Student: The target is archaeal 60S ribosomal protein L22: MTIEVRELRDKADGETVKDLISFLEKRIDAEVKVAGREITIDEENAPSKAYLRVLIRKFLHQMELKEDFRVISSKENVFTIKERKGAREE

The starting nanobody, numbered sequentially along its chain, is: DVQLVESGGGLVQAGGSLRLSCAASGFSVGNFYLYWGRQAPGKGREWVSGIYGIYGTTAYASSVKGRFTISRDNAKNTLYLQMNNLKPEDTALYYCARRLRFRRGKDYWGQGTQVTVSS

The two are predicted to dock like this:
Amino acid sequence: MTIEVRELRDKADGETVKDLISFLEKRIDAEVKVAGREITIDEENAPSKAYLRVLIRKFLHQMELKEDFRVISSKENVFTIKERKGAREE
Amino acid sequence: DVQLVESGGGLVQAGGSLRLSCAASGFSVGNFYLYWGRQAPGKGREWVSGIYGIYGTTAYASSVKGRFTISRDNAKNTLYLQMNNLKPEDTALYYCARRLRFRRGKDYWGQGTQVTVSS
Repeated sequence: MTIEVRELRDKADGETVKDLISFLEKRIDAEVKVAGREITIDEENAPSKAYLRVLIRKFLHQMELKEDFRVISSKENVFTIKERKGAREE
Repeated sequence: DVQLVESGGGLVQAGGSLRLSCAASGFSVGNFYLYWGRQAPGKGREWVSGIYGIYGTTAYASSVKGRFTISRDNAKNTLYLQMNNLKPEDTALYYCARRLRFRRGKDYWGQGTQVTVSS
């Protein structure tokens, strides 16, 4: 399973991506790796796609980023954390 | 409501120590970017030390590195600043703040606690 985090890193910051990794590591048994602009979850002991979506949404809610980003299913076994339109209004 | 309340300030002799506390409500300190700043009389605000996110990365201004230690207690929802080997130039109003991860809106600030270091 893969999570594309390019927009999360670019629009928020790299520390937020590290926090997502830490959040997932505490809540799943599978190995979590970072490769470039993606988080990869090892298929051994991986959570279901539905459960992973719940975890990513929970992370966004807890970091007060739910109104700024959303989780989309971009491919089979791939999620993308994508910036919501209008999120950067000042 | 997000609220930050500082305490632990006071008058201390040079070379002494103080521990500042920042009680947070309305959010979990372990999830957010928190920092201590200070404002000396007649000067602008100065960033002092931060502790960031779930990972807990810490950072310090060069003027306080080695003397001050930032920490937090997630169970008490409280941020701390241990200040050792205090100098008269550390005299300031110390405040804690929450920085936003997304570049929208303003940081949240406490009212501050006064630290006065006598020679």

Tutor: Every structure and outcome here is a computed prediction, not a laboratory measurement.

Student: What does Y33S/F102L do?

Tutor: Predicted affinity rises sharply, making this variant the current lead. In CDR1, Ser33 gives up tyrosine's hydrogen bonds to target Asp13 and Thr16. In CDR3, Leu102 covers a smaller target patch than phenylalanine, at Leu65 and Asp68. Meanwhile, binder Arg101 gains a salt bridge and backbone hydrogen bond with Asp13, and binder Tyr52 meets target Glu15. Smaller side chains may let the loops settle better, but neither swap can be credited alone.

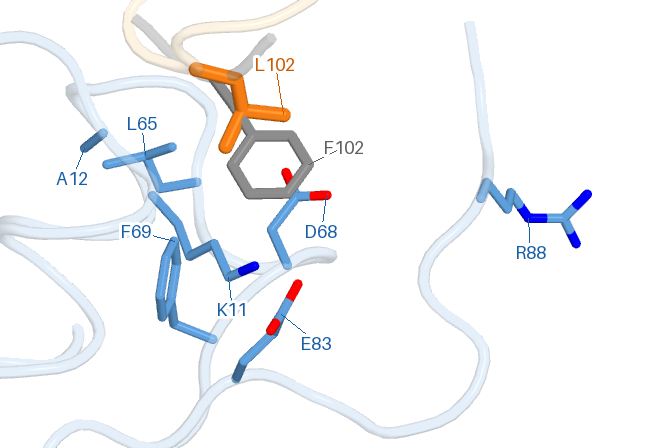
F102L near target Leu65, Asp68 and Phe69, with the old side chain gray, the new one orange and target residues blue. Here and below, any dashes link polar atoms that lie close in one sampled model; only those that persist from model to model count as bonds in the text.

Student: How about R101P in CDR3?

Tutor: It underperforms badly in silico. Binder Arg101 forms salt bridges with target Asp13 and Asp19, hydrogen-bonds to Thr16 and rests against Met63 and Leu65. Proline lacks its charge and reach, and no reliable binding arrangement emerges.

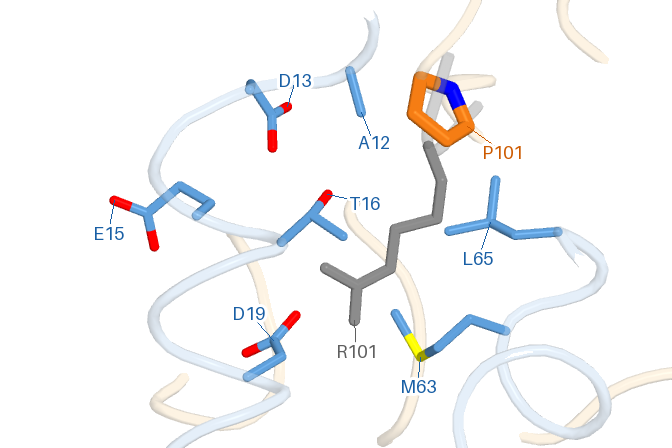
R101P beside target Asp13, Thr16 and Asp19.

Student: And N31T/S33A in CDR1?

Tutor: This is expected to be a much weaker binder. In the current lead, Asn31 lies against target Met63, while Ser33 only grazes target Asp13 and Glu15. The variant cannot be placed confidently, which those modest contacts do not explain.

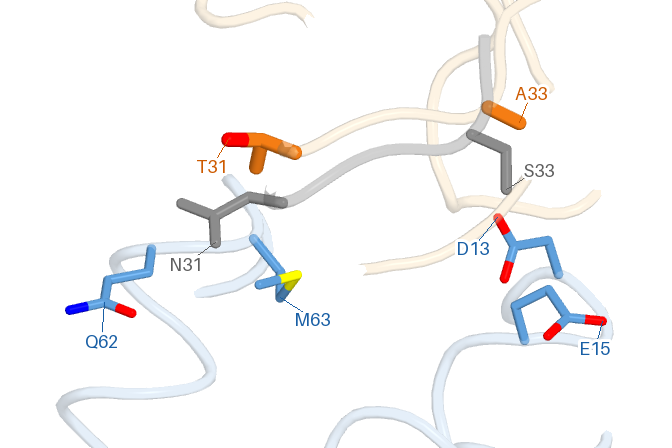
N31T/S33A near target Asp13, Glu15 and Met63.

Student: What happens with R101L?

Tutor: Predicted affinity falls steeply. Leucine could in principle suit target Met63 and Leu65, but it cannot replace arginine's bonds to the aspartates, and no convincing complex forms.

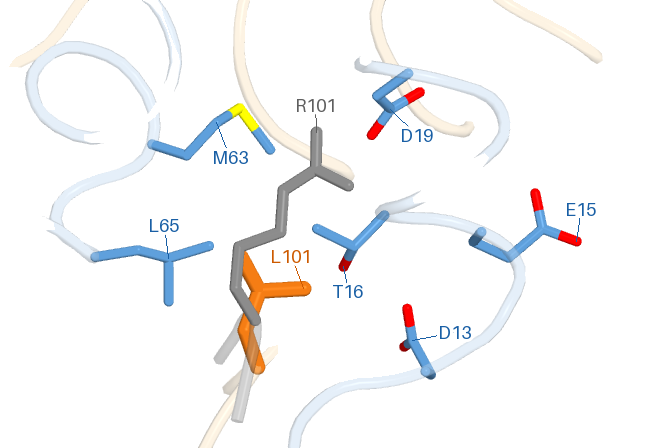
R101L with target Asp13, Asp19, Met63 and Leu65.

Student: And R101V?

Tutor: It is computed to be highly unfavorable. Short, branched valine leaves the binder's placement uncertain, again suggesting that hydrophobic contact cannot substitute for arginine's polar network.

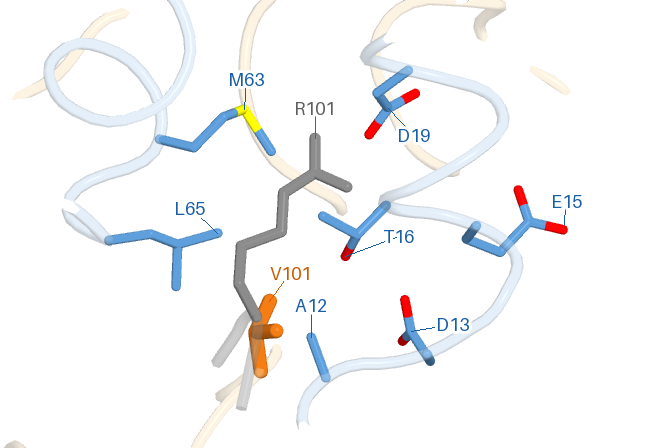
R101V near target Asp13, Thr16 and Asp19.

Student: What about R101V/R103W?

Tutor: The pair greatly underperforms in silico. Binder Arg103 normally hydrogen-bonds to the target backbone from Arg9 through Ala12, and with both arginines replaced there is no dependable pose. R101V does similar damage alone, so tryptophan's own effect is unclear.

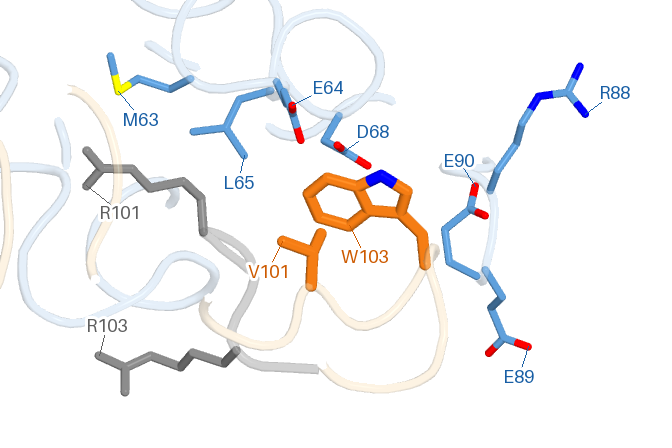
R101V/R103W overlaid on the current lead's pose, with target Leu65, Asp68 and Arg88.

Student: How does I54Y in CDR2 fare?

Tutor: Predicted affinity falls. Binder Tyr54 keeps isoleucine's backbone hydrogen bond and packing with target Asp19, and also reaches Ser22, Lys26 and Met63. The added contacts do not explain the decline, though the ring may be too bulky here.

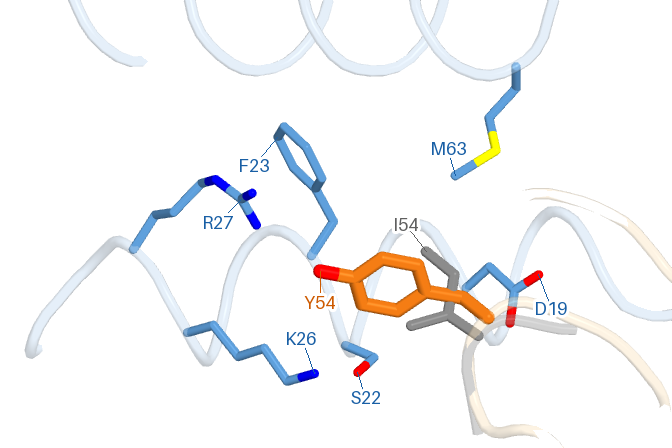
I54Y among target Asp19, Ser22, Lys26 and Met63.

Student: And Y55N next door?

Tutor: It outperforms in silico and becomes the current lead. Binder Tyr55 leans on target Lys18 and Ser22, whereas Asn55 hydrogen-bonds to Ser22. A small amide may suit this polar helix surface better than an aromatic ring.

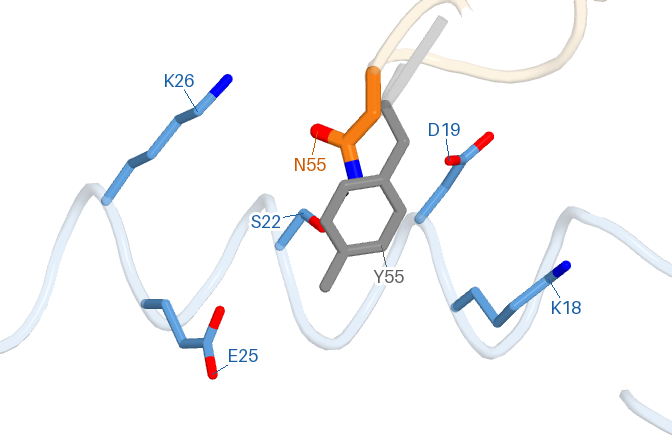
Y55N beside target Lys18 and Ser22.

Student: What does L100N in CDR3 do?

Tutor: Predicted affinity rises, so the swap joins Y33S/F102L/Y55N in the current lead. Both side chains merely brush target Asp13, but binder Arg103 now settles against that residue. The benefit may be indirect, through the loop's shape.

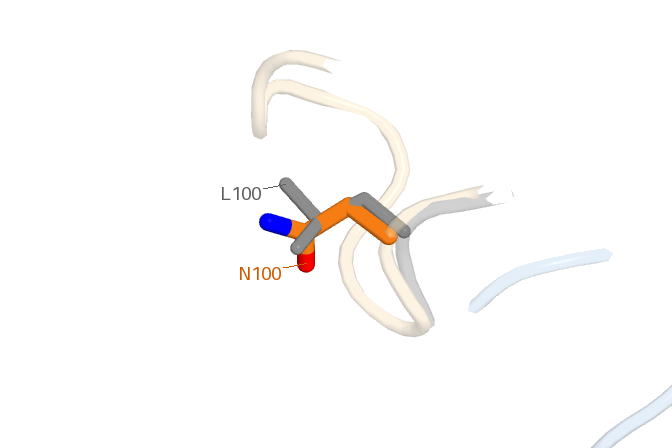
L100N on the binder, with no target residue close enough to draw.

Student: How does R101P behave on this background?

Tutor: It is expected to be a far weaker binder. Pro101 retains the backbone hydrogen bond to target Asp13 and contact with Leu65, but loses the salt bridges, the Thr16 bond and the Met63 contact. Binder Asn31 also shifts from target Met63 to Gln62. Backbone pairing apparently cannot compensate for losing arginine's side chain.

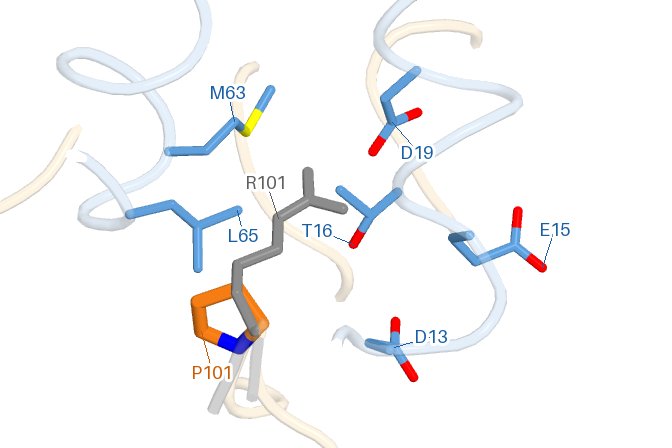
R101P with target Asp13, Asp19 and Leu65.

Student: What about R98S in CDR3?

Tutor: That is computed to be unfavorable. Binder Arg98 forms a salt bridge with target Glu64, while serine finds no lasting partner. Binder Arg101 also loses its bonds to target Asp13. New hydrogen bonds from binder Ser33 and Gly53 to target Glu15 seem insufficient in exchange.

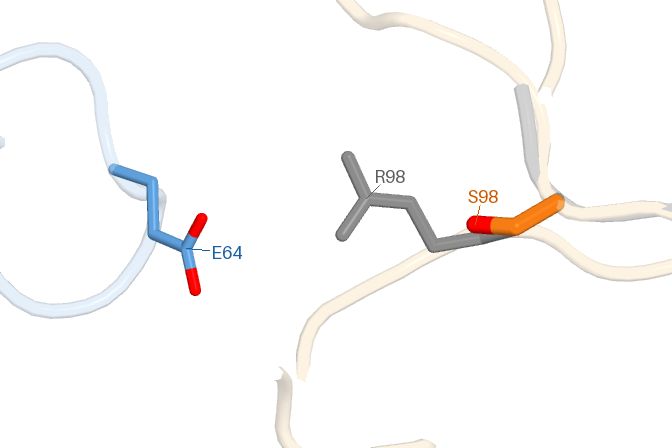
R98S beside target Glu64.

Student: And R101W?

Tutor: Predicted affinity drops sharply. Tryptophan offers bulk but no positive charge for target Asp13 and Asp19, and the variant has no trustworthy pose. Size alone does not appear to be what this site needs.

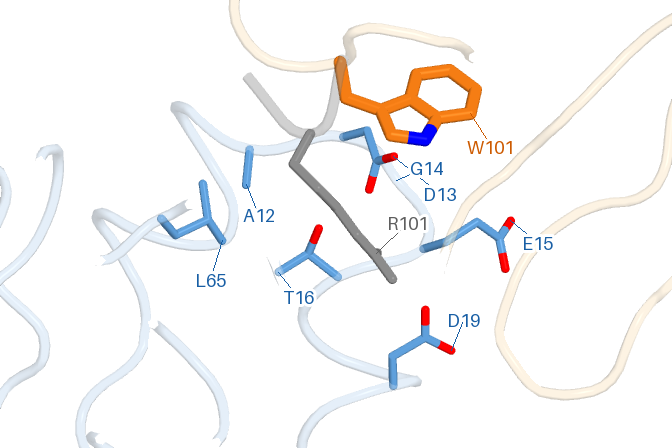
R101W overlaid on the current lead's pose, near target Asp13, Thr16 and Asp19.

Student: What comes of F27Y in CDR1?

Tutor: Predicted affinity is about unchanged, and the current lead keeps Phe27. Either ring only skims target Glu64, so the added hydroxyl seems to have little to do.

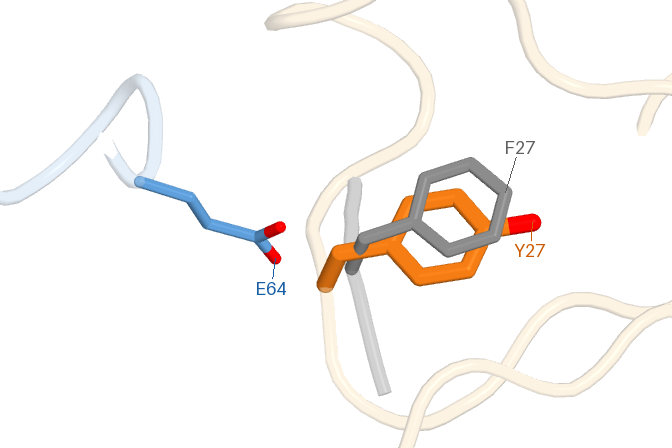
F27Y near target Glu64.

Student: How about G53N/N55F in CDR2?

Tutor: It underperforms by a wide margin in silico. Binder Gly53 and Asn55 touch the target only lightly in the current lead. Asn53 adds a hydrogen bond to target Glu15 and Phe55 meets target Lys18, but binder Tyr52 loses Glu15 and binder Ile54 loses its backbone bond to target Asp19. Larger residues may distort the loop, though the swaps' effects cannot be separated.

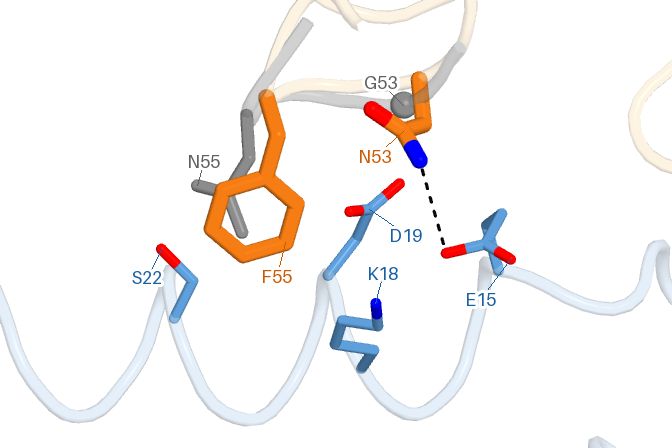
G53N/N55F beside target Glu15, Lys18 and Asp19.

Student: And F27I?

Tutor: This one is expected to be a weaker binder. Isoleucine, like phenylalanine, hardly reaches target Glu64, so the contacts give no explanation. Since tyrosine is tolerated, an aromatic ring may support CDR1's shape.

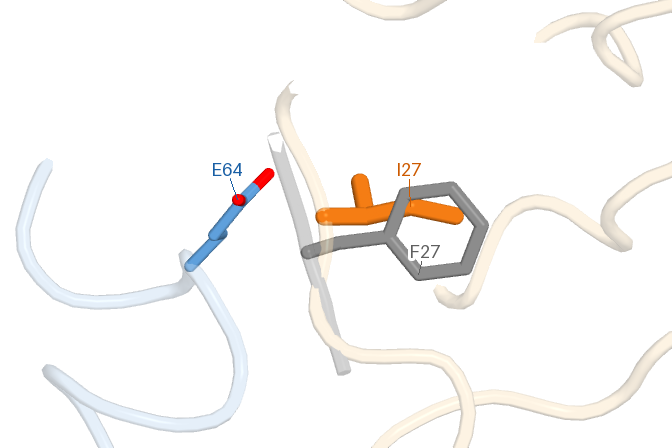
F27I near target Glu64.

Student: What does Y52N/R103F do?

Tutor: Predicted affinity falls. Binder Asn52 retains little of tyrosine's contact with target Glu15. Binder Phe103 keeps the backbone pairing with target Lys11 but loses arginine's packing and its hydrogen bonds to the Arg9, Asp10 and Ala12 backbone, for which a phenyl ring has no donors. Either swap could be responsible.

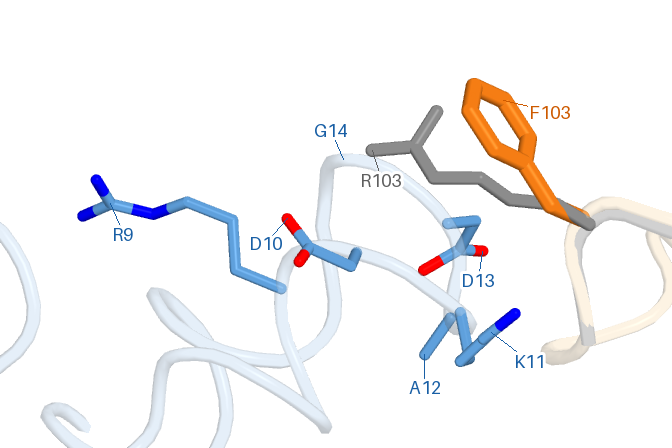
R103F alongside target Arg9, Asp10, Lys11 and Ala12.

Student: And F32E/Y52S?

Tutor: The combination is computed to be strongly unfavorable. Binder Phe32 normally rests on target Met63 and Glu64, and binder Tyr52 on target Glu15. The variant has no clear docking position. Losing both rings may cost packing, and the new glutamate may repel Glu64.

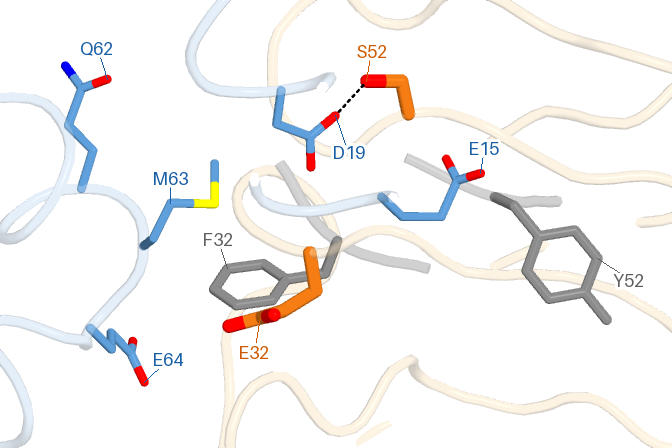
F32E/Y52S with target Glu15, Met63 and Glu64.

Student: What about I54V?

Tutor: It performs about equally in silico, so binder Ile54 stays. Valine loses contact with target Met63 but preserves the backbone hydrogen bond and packing with Asp19, which seem to matter more.

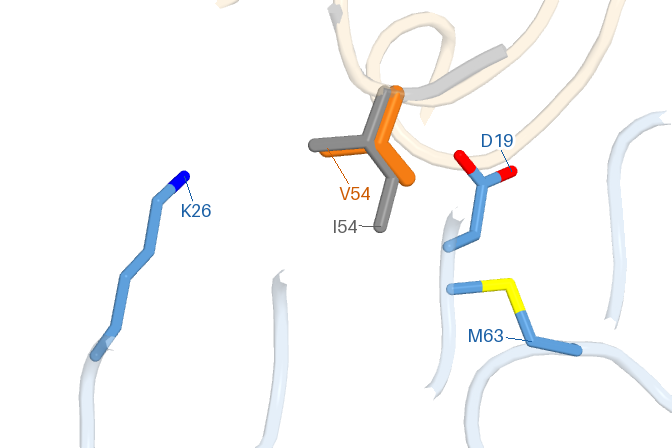
I54V near target Asp19 and Met63.

Student: And S28T in CDR1?

Tutor: The swap is computed to be neutral and is not kept. Neither side chain engages the target consistently, which fits the lack of effect.

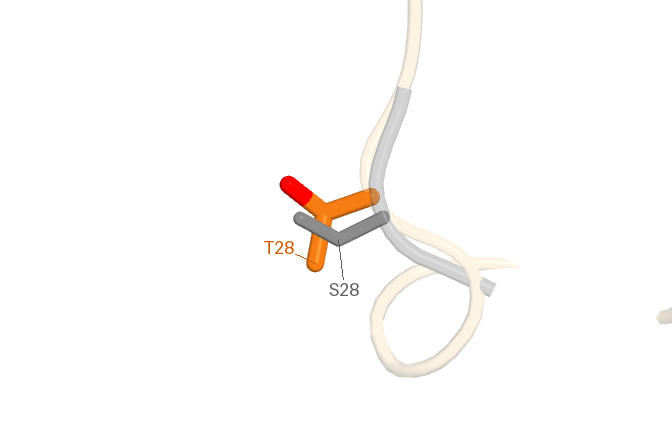
S28T on the binder, with no target residue within drawing range.

Student: Which design is best overall?

Tutor: The Y33S/Y55N/L100N/F102L variant, expected to be a much stronger binder than the start: DVQLVESGGGLVQAGGSLRLSCAASGFSVGNFSLYWGRQAPGKGREWVSGIYGINGTTAYASSVKGRFTISRDNAKNTLYLQMNNLKPEDTALYYCARRNRLRRGKDYWGQGTQVTVSS

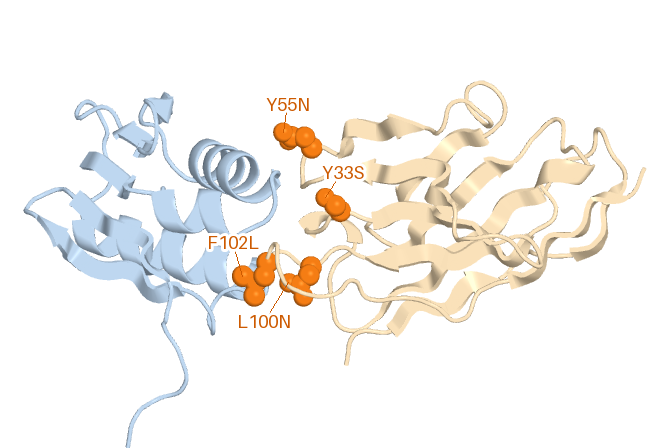
The final complex, with the target pale blue, the binder pale orange and the Y33S/Y55N/L100N/F102L side chains as orange spheres.

Student: What does this target want from a binder?

Tutor: The predictions favor an arginine-rich CDR3 facing acidic residues and exposed backbone. Binder Arg101 has the strongest support, linking target Asp13, Thr16 and Asp19. Binder Arg98 pairs with target Glu64, and binder Arg103 follows the target backbone from Arg9 to Ala12. Binder Arg104 pairs with target Glu83, though no swap tests it.

Around those charges, they favor packing by binder Asn31 and Phe32 at target Met63, Tyr52 at target Glu15, and Leu102 at target Leu65, Asp68 and Phe69, although these positions change only in combined swaps. The binder also does best in silico with isoleucine or valine at 54, asparagine at 55 and 100, and an aromatic ring at 27.

The predictions disfavor proline or hydrophobic replacements for binder Arg101, serine at 98, tyrosine at 54, and CDR2 changes that break the backbone bond to target Asp19.